The target is a DUF1836 domain-containing protein from Facklamia, with this sequence: MDRMERIRHFSCPLWEAIPDQGLFNQEVVTHIQSVLEPIRIEEPIITSTMIQNYSKWHLIPRLTGRKYRRDQLAVLLILSIYKQVLRMDQVKQGMNLQLNKMAIQSAYNIFARSLNSAIQDCFKQVGNPAGLSIEGMAFSKDTEGVELVSRAYAFKLLATLIINSGGYQELGENHD

The starting binder is an antibody Fv, numbered sequentially along each chain: VH: QVQLQESGPGLVKPSQTLSLTCSFSGFPLKSWLMFLGWIRQPSGKGLEWLAYIDYEDHTFYNPSLKSRLTISKDTSKNQVSLKITSVTAADTAVYFCARSFAGFFDYWGQGTLVTVSS VL: DIQMTQSTSSLSASVGDRVTITCRASQRLINFLAWYQQKPGKAVKLLIDYASHLQSGVPSRFSGSGSGTDYTLTISSLQQEDFATYFCQQALSDPLTFGQGTKLEIK

In silico complex, binder last:
Amino acid sequence: MDRMERIRHFSCPLWEAIPDQGLFNQEVVTHIQSVLEPIRIEEPIITSTMIQNYSKWHLIPRLTGRKYRRDQLAVLLILSIYKQVLRMDQVKQGMNLQLNKMAIQSAYNIFARSLNSAIQDCFKQVGNPAGLSIEGMAFSKDTEGVELVSRAYAFKLLATLIINSGGYQELGENHD
Amino acid sequence: QVQLQESGPGLVKPSQTLSLTCSFSGFPLKSWLMFLGWIRQPSGKGLEWLAYIDYEDHTFYNPSLKSRLTISKDTSKNQVSLKITSVTAADTAVYFCARSFAGFFDYWGQGTLVTVSS
Amino acid sequence: DIQMTQSTSSLSASVGDRVTITCRASQRLINFLAWYQQKPGKAVKLLIDYASHLQSGVPSRFSGSGSGTDYTLTISSLQQEDFATYFCQQALSDPLTFGQGTKLEIK
Repeated sequence: MDRMERIRHFSCPLWEAIPDQGLFNQEVVTHIQSVLEPIRIEEPIITSTMIQNYSKWHLIPRLTGRKYRRDQLAVLLILSIYKQVLRMDQVKQGMNLQLNKMAIQSAYNIFARSLNSAIQDCFKQVGNPAGLSIEGMAFSKDTEGVELVSRAYAFKLLATLIINSGGYQELGENHD
Repeated sequence: QVQLQESGPGLVKPSQTLSLTCSFSGFPLKSWLMFLGWIRQPSGKGLEWLAYIDYEDHTFYNPSLKSRLTISKDTSKNQVSLKITSVTAADTAVYFCARSFAGFFDYWGQGTLVTVSS
Repeated sequence: DIQMTQSTSSLSASVGDRVTITCRASQRLINFLAWYQQKPGKAVKLLIDYASHLQSGVPSRFSGSGSGTDYTLTISSLQQEDFATYFCQQALSDPLTFGQGTKLEIK
């Protein structure tokens, strides 16, 4: 399956699909890289050192022992996406705002649904001979911040792909 | 609506244990980003972070004082307590209870003066 | 431990002056830096978190800037009520540490 088709089939897992058996640090790296690979903008998506720093900076829930469960994986998925379009201090502020309003399960599912929608909407028109058009967007005022960040990520990804391919007409050409 | 109120002994003799209590209200303690903690200020000096505790009773201490400090929480009473053992005159300070949100102390109590004297 | 240094312990200025208070960290903070105001007899007040994010209810004449190891608090037009001691604090890692404070005295 070529990269464009992997992006179109991209689905960030919802809360219930996030592993909760407990993963060691390197297993977390492998899992998150596997989930986010289709929509990767920059290497690396996440590293063992990044995870250690996020813990040291109090950005993720405290571990029991050395294993990462659903709560930590959920926040690490959010951090891996948001850091691509926001500074880390802005990510921390945005998380504080969201978690002041709701539990992590709800916040994560808003993030995952928003990311899935943003990628899907952004890439459904790729390949249109008339070029790209952006339809009007309406967001709930309760989720508009999350929706804007998700769209920024999707647009950054598409712009990066266009540049790296040598132009819009070259997307999806001459590959596997 | 957030309220923090310290309560302490005022005067403590050297070598005894200093016990402080903070009553808190107006916010739920339910996020790993939120801590309740203690900061002290000796007369004419700067601020020194002592300890904080999160909603699941994870405790964090200033390493320079860790062997003498115990922080604990009683959720049923909305109270956080600090004990400092083997006090000396160097422990004379105003003691503040404060709420930390992500490492930033956004609400502080008025402080309570504790004097260590014979 | 991250050491926070405020090189100026005391500062005198007149109403209307632009005042700058500096803070240096012993290592890079990636903007996890706060500024506090302490007035005699009052609770300490958080003015700025994340180096530049002004707290609700804090007058717009206050601003924070800087990055890396060097941070500043600026009061663009000093007011009578701004007489206080100002502390920086790093929020990057435990132990959380404060600068020594800068006492601002109004002439």

Every structure and every effect on binding described here is a computer prediction, not a measurement.

The first mutant is VH F60E/A102D. Put simply, the pair is predicted to make this binder stick to the target less tightly. In the starting design, VH F60 in CDR-H2 rests against target H58 and R62, while VH A102 in CDR-H3 touches target K92 and hydrogen-bonds to it through the backbone. Acids might seem natural partners for arginine and lysine, but the mutant has no reliable docked structure. Losing nonpolar contact may cost more than the charges return, though neither replacement is tested alone. The starting design remains the current lead.

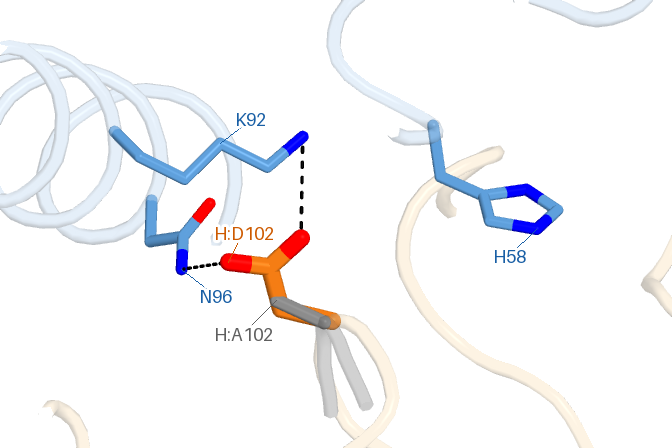
VH A102D is shown with target H58, K92 and N96, with the old side chain in gray, the new one in orange and the target residues in blue. The close-ups each come from a single predicted structure, whose polar contacts are dashed; some don't hold up in repeat predictions, and the text doesn't count them.

Next comes VL L92P, which is expected to weaken the complex with the target. VL L92, in CDR-L3, lies against the ring of target W57, and with proline there the binder cannot be placed with confidence. Proline has less reach than leucine and restricts the backbone, so it could both give up that contact and distort the loop.

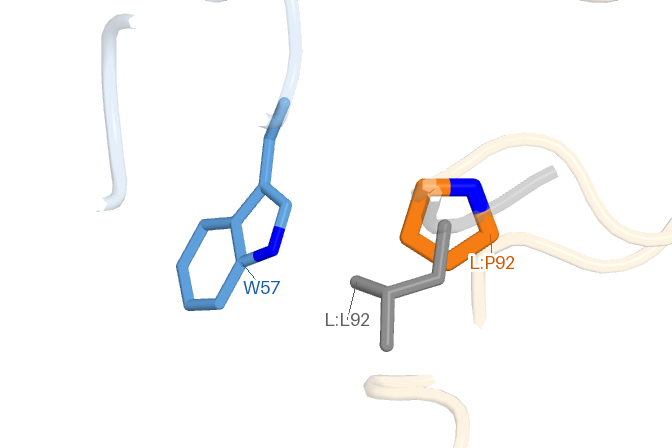
VL L92P is shown beside target W57.

In the presence of VH W32E with VL L92Y, modelled binding appears greatly diminished. VH W32, in CDR-H1, sits against a hydrophobic patch formed by target I60, P61, V75 and L99, and its backbone hydrogen-bonds to target R62. Glutamate would bring a charge into these oily surroundings, while tyrosine changes the shape presented to target W57. No dependable complex emerges. Chemistry casts suspicion on the glutamate, but this mutant cannot separate the two effects.

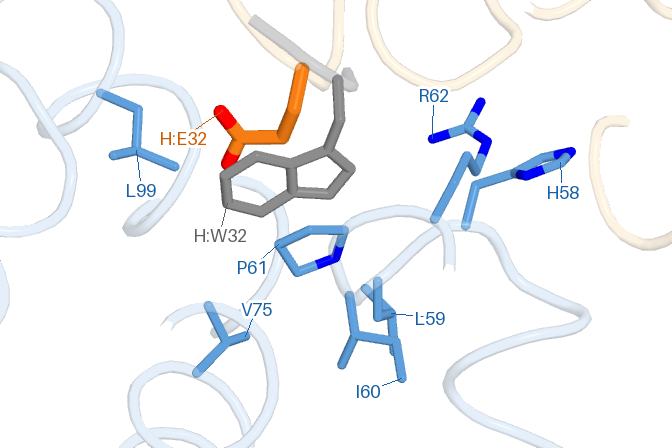
VH W32E is laid onto the earlier design's pose, among target H58, L59, I60, P61, R62, V75 and L99.

Due to VL D94R, the predicted interaction is severely undermined. VL D94, in CDR-L3, forms a hydrogen bond with target H58. Arginine is longer, has the opposite charge and cannot accept a hydrogen bond with its side chain, so it is probably a poor partner for that histidine. How the mutant would sit on the target is unresolved.

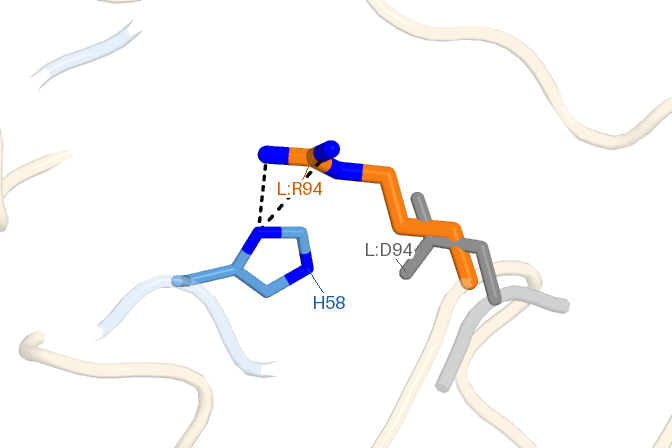
VL D94R is shown next to target H58.

Put simply, VH A102Y is predicted to make the binder hold the target far less tightly. The small alanine lets the CDR-H3 backbone come within hydrogen-bonding distance of target K92. The mutant gives no trustworthy arrangement to inspect, but a reasonable inference is that a tyrosine ring is too bulky for so close an approach. Aspartate here also belonged to a weaker mutant, consistent with a preference for something small and uncharged.

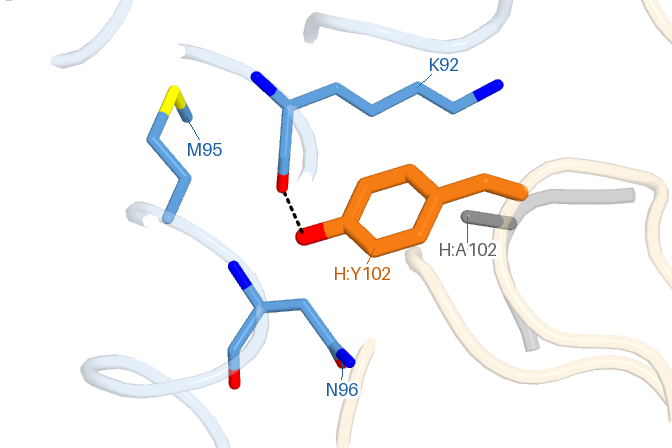
VH A102Y is shown with target K92, M95 and N96.

Note that VH D54K with VL A91Y is expected to weaken the complex greatly. Both positions are at the margin of contact: VH D54 in CDR-H2 only grazes target R62, and VL A91 in CDR-L3 only grazes target K92. Lysine could repel the arginine, and tyrosine could crowd a space that suits alanine. With two replacements and no convincing docked model, both explanations stay open.

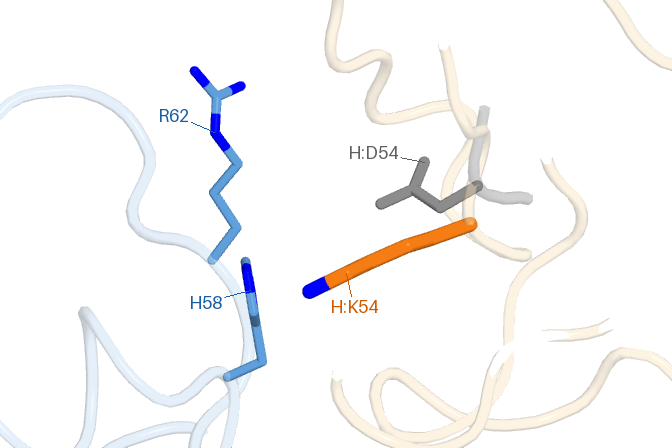
VH D54K is shown near target H58 and R62.

In the presence of VH H58N and VL L92I, computed binding appears diminished. VH H58, in CDR-H2, leans on target R62, and VL L92 on target W57. Asparagine removes a ring that can lie against arginine, and isoleucine moves leucine's branch closer to the backbone. Either could spoil the fit, but the mutant's placement is too uncertain to tell.

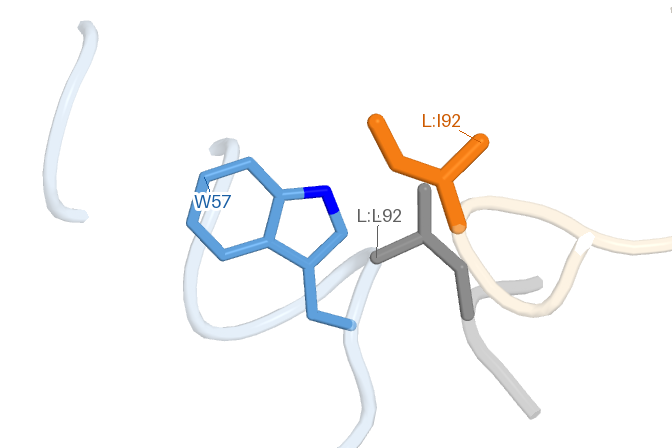
VL L92I is shown beside target W57.

Due to VH F60Y with VL Y50L, the predicted interaction is strongly reinforced. VH Y60 keeps the aromatic contact with target H58 and R62 that phenylalanine made. In CDR-L2, VL Y50 touched target D89, K92 and Q93 and hydrogen-bonded to N96, whereas the smaller leucine touches just K92 and Q93.

Nearby, VL N31 gains a hydrogen bond to target D89, VL F32 reaches target L59, and VH L33 reaches target L99. Meanwhile VH W32 loses its bond to target R62 and its contact with V75, and VH F35 leaves target R62. A smaller residue at VL 50 may let the binder settle differently, but the credit belongs to the pair. This mutant becomes the current lead, and both replacements carry forward.

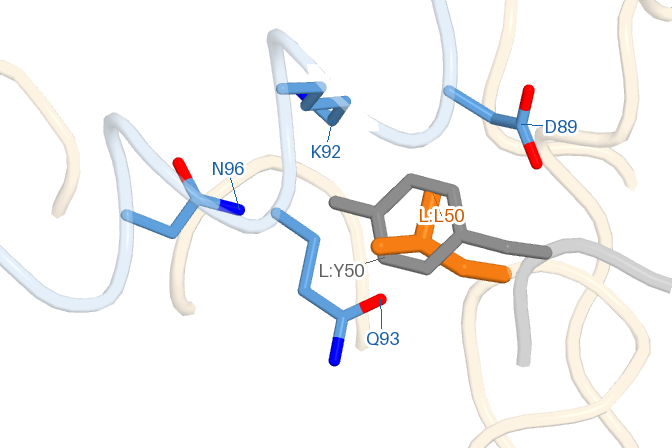
VL Y50L is shown with target D89, K92, Q93 and N96.

Put simply, VH F101Y with VL F32L is predicted to make the binder stick much less tightly. VH F101, in CDR-H3, touches target N96 and N100; tyrosine keeps N96 and adds hydrogen bonds to the backbone of target K92 and Q93. In CDR-L1, however, VL F32 spreads across target L59, M88, D89 and K92, while leucine hardly reaches K92. The bond from VL N31 to target D89 also disappears. The lost aromatic surface probably outweighs the new hydrogen bonds.

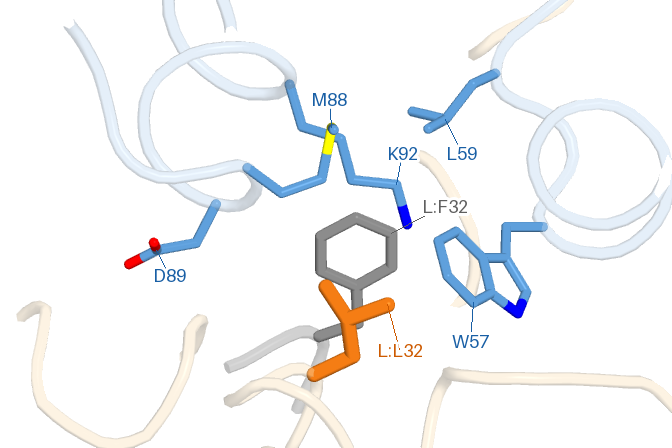
VL F32L is shown with target W57, L59, M88, D89 and K92.

The replacement VH S31N is expected to strengthen the complex. Serine at this CDR-H1 position has no lasting contact with the target, whereas the longer asparagine hydrogen-bonds to the backbone of target L99. VH K30 also gains a bond to the backbone of target N100, and VH W32 picks up target V75 and I104, although VL F32 loses target L59. The benefit may come from better seating of the whole loop. VH S31N joins the current lead.

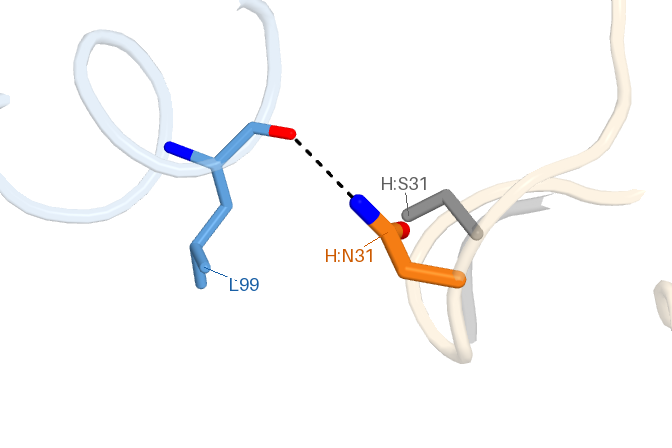
VH S31N is shown next to target L99.

In the presence of VL D49Y/S93D, modelled binding appears diminished. The framework residue VL D49 only brushes target Q93, while tyrosine lies against it and forms a hydrogen bond. In CDR-L3, aspartate keeps the contact of VL S93 with target K56 and adds a salt bridge. Although VH F104 loses its contact with target K92, the contacts do not readily explain the result. Polar groups must shed water to pair up, so a new bond need not be a net gain.

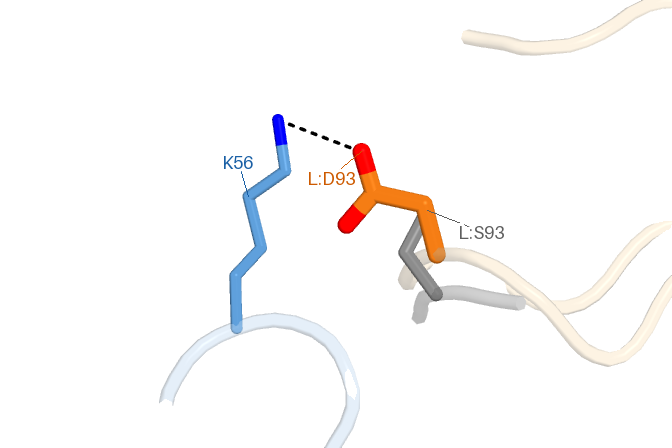
VL S93D is shown beside target K56.

With VH F101A, the predicted interaction is essentially undisturbed. Phenylalanine touched target N96 and N100, and alanine makes no consistent contact. Elsewhere VH L33 moves from target L99 to N96, VH F35 meets target H58, and VH A102 takes over from VH F104 against target K92, while VL N31 loses its bond to target D89. Either the ring contributes little or these shifts compensate for it. The current lead is kept as it is.

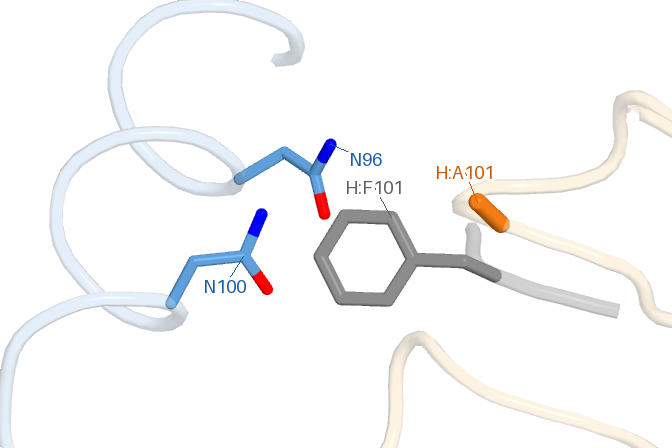
VH F101A is shown with target N96 and N100.

Put simply, VL L92V is predicted to loosen the binder's hold. Valine still touches target W57, but VL I30 loses target M88 and VH F104 loses target K92, while VL L50 gains target D89. Proline alone was also unfavorable here, as were the double mutants containing isoleucine or tyrosine. Leucine's particular length and shape seem to matter, beyond simply reaching the tryptophan.

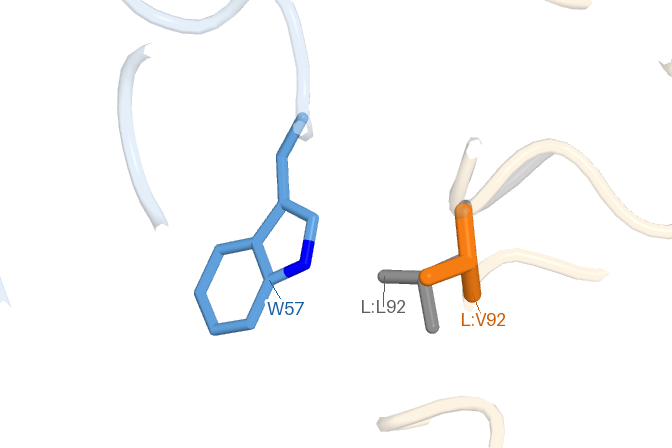
VL L92V is shown beside target W57.

Note that VH W32Q is expected to weaken the complex severely. In the current lead, this tryptophan covers target I60, P61, V75, L99 and I104 and hydrogen-bonds to the backbone of target H58. With glutamine, no well-defined complex is found. Because this replacement is neutral and made alone, it suggests that losing the large ring is damaging even without the charge that glutamate brought earlier.

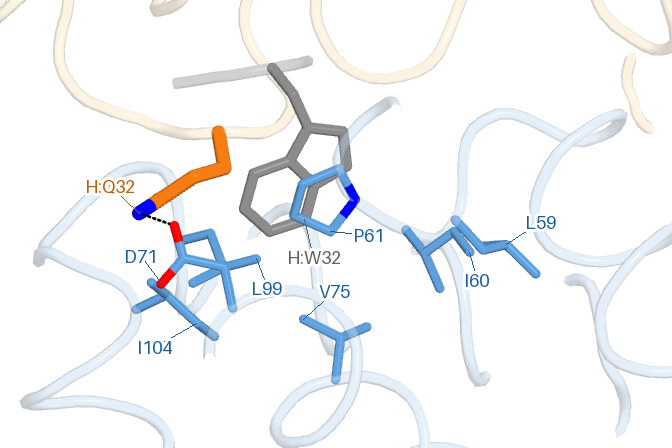
VH W32Q is shown among target L59, I60, P61, D71, V75, L99 and I104.

In the presence of VH F101I and VL S93T, computed binding appears enhanced. Isoleucine only skims target N96, where phenylalanine touched both N96 and N100, and threonine rests on target K56 as serine did. VH L33, F35, A102 and F104 shift their contacts as they did with VH F101A, and VH N31 loses its bond to target L99. Similar shifts brought no gain with alanine, so the contacts leave the improvement unexplained, and neither replacement can be credited alone. Both enter the current lead.

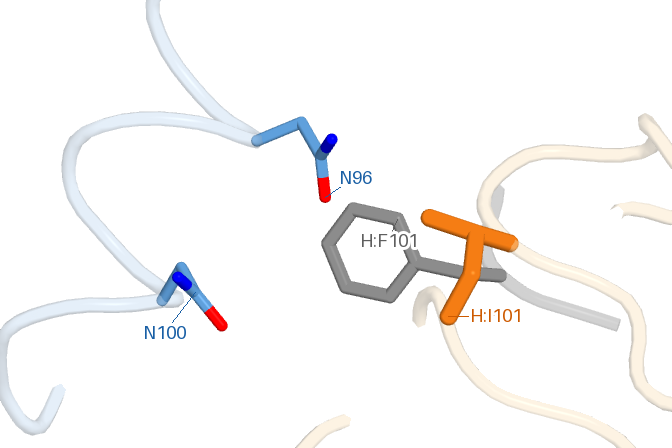
VH F101I is shown with target N96 and N100.

Due to VH H58D with VL F32R, the predicted interaction is badly undermined. Aspartate keeps the contact with target R62 and adds a salt bridge. But VL F32 covered target W57, M88, D89 and K92, and arginine retains only W57, perhaps because its charge is unwelcome beside K92. The hydrogen bonds from VH A102 to target K92 and from VL N31 to target D89 vanish, and VL I30 leaves target W57. New contacts from VH P28 and N31 do not appear to compensate. As with VL F32L, the missing ring is the likely, though unisolated, cause.

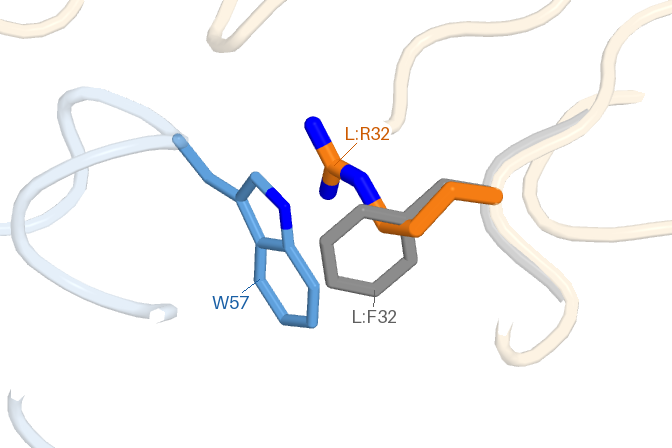
VL F32R is shown beside target W57, with the old binder laid onto the new pose.

The best design overall carries VH S31N/F60Y/F101I and VL Y50L/S93T, and is predicted to bind far better than the start, with a confidently modelled interface: VH: QVQLQESGPGLVKPSQTLSLTCSFSGFPLKNWLMFLGWIRQPSGKGLEWLAYIDYEDHTYYNPSLKSRLTISKDTSKNQVSLKITSVTAADTAVYFCARSIAGFFDYWGQGTLVTVSS VL: DIQMTQSTSSLSASVGDRVTITCRASQRLINFLAWYQQKPGKAVKLLIDLASHLQSGVPSRFSGSGSGTDYTLTISSLQQEDFATYFCQQALTDPLTFGQGTKLEIK

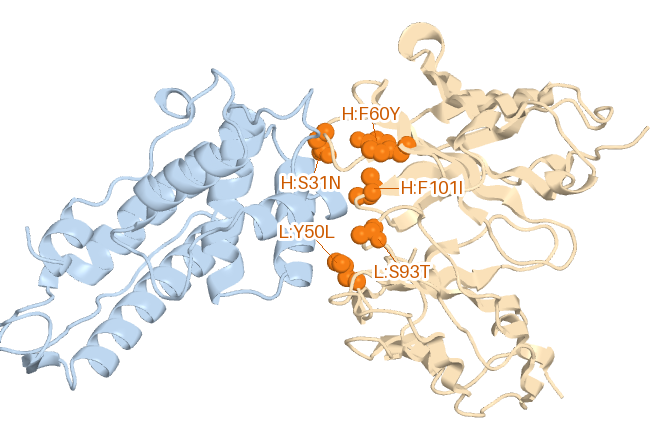
The whole final complex is shown with the target in pale blue, the binder in pale orange and the side chains that differ from the start as orange spheres.

Against this target, the predictions favor a large aromatic side chain at VH 32, where tryptophan covers the hydrophobic patch of target L59, I60, P61, V75, L99 and I104. They also favor leucine at VL 92 against target W57 and, on the evidence of double mutants, phenylalanine at VL 32 across target W57, M88, D89 and K92. Target H58 is well served by aspartate at VL 94 and a hydrogen bond from VH Y52, with rings at VH 58 and VH 60 lying against target R62. VH 102 does best as a small alanine whose backbone can approach target K92.

Around these positions, the predictions favor asparagine at VH 31, leucine at VL 50 together with tyrosine at VH 60, and isoleucine at VH 101 together with threonine at VL 93. VH 101 does not need a ring. They argue against making VH 32 polar, removing the ring at VL 32, enlarging VH 102, reshaping VL 92 or reversing the charge at VL 94. They also give little reason to chase salt bridges, since the mutants that gained one to target K56 or R62 are both predicted to bind more weakly.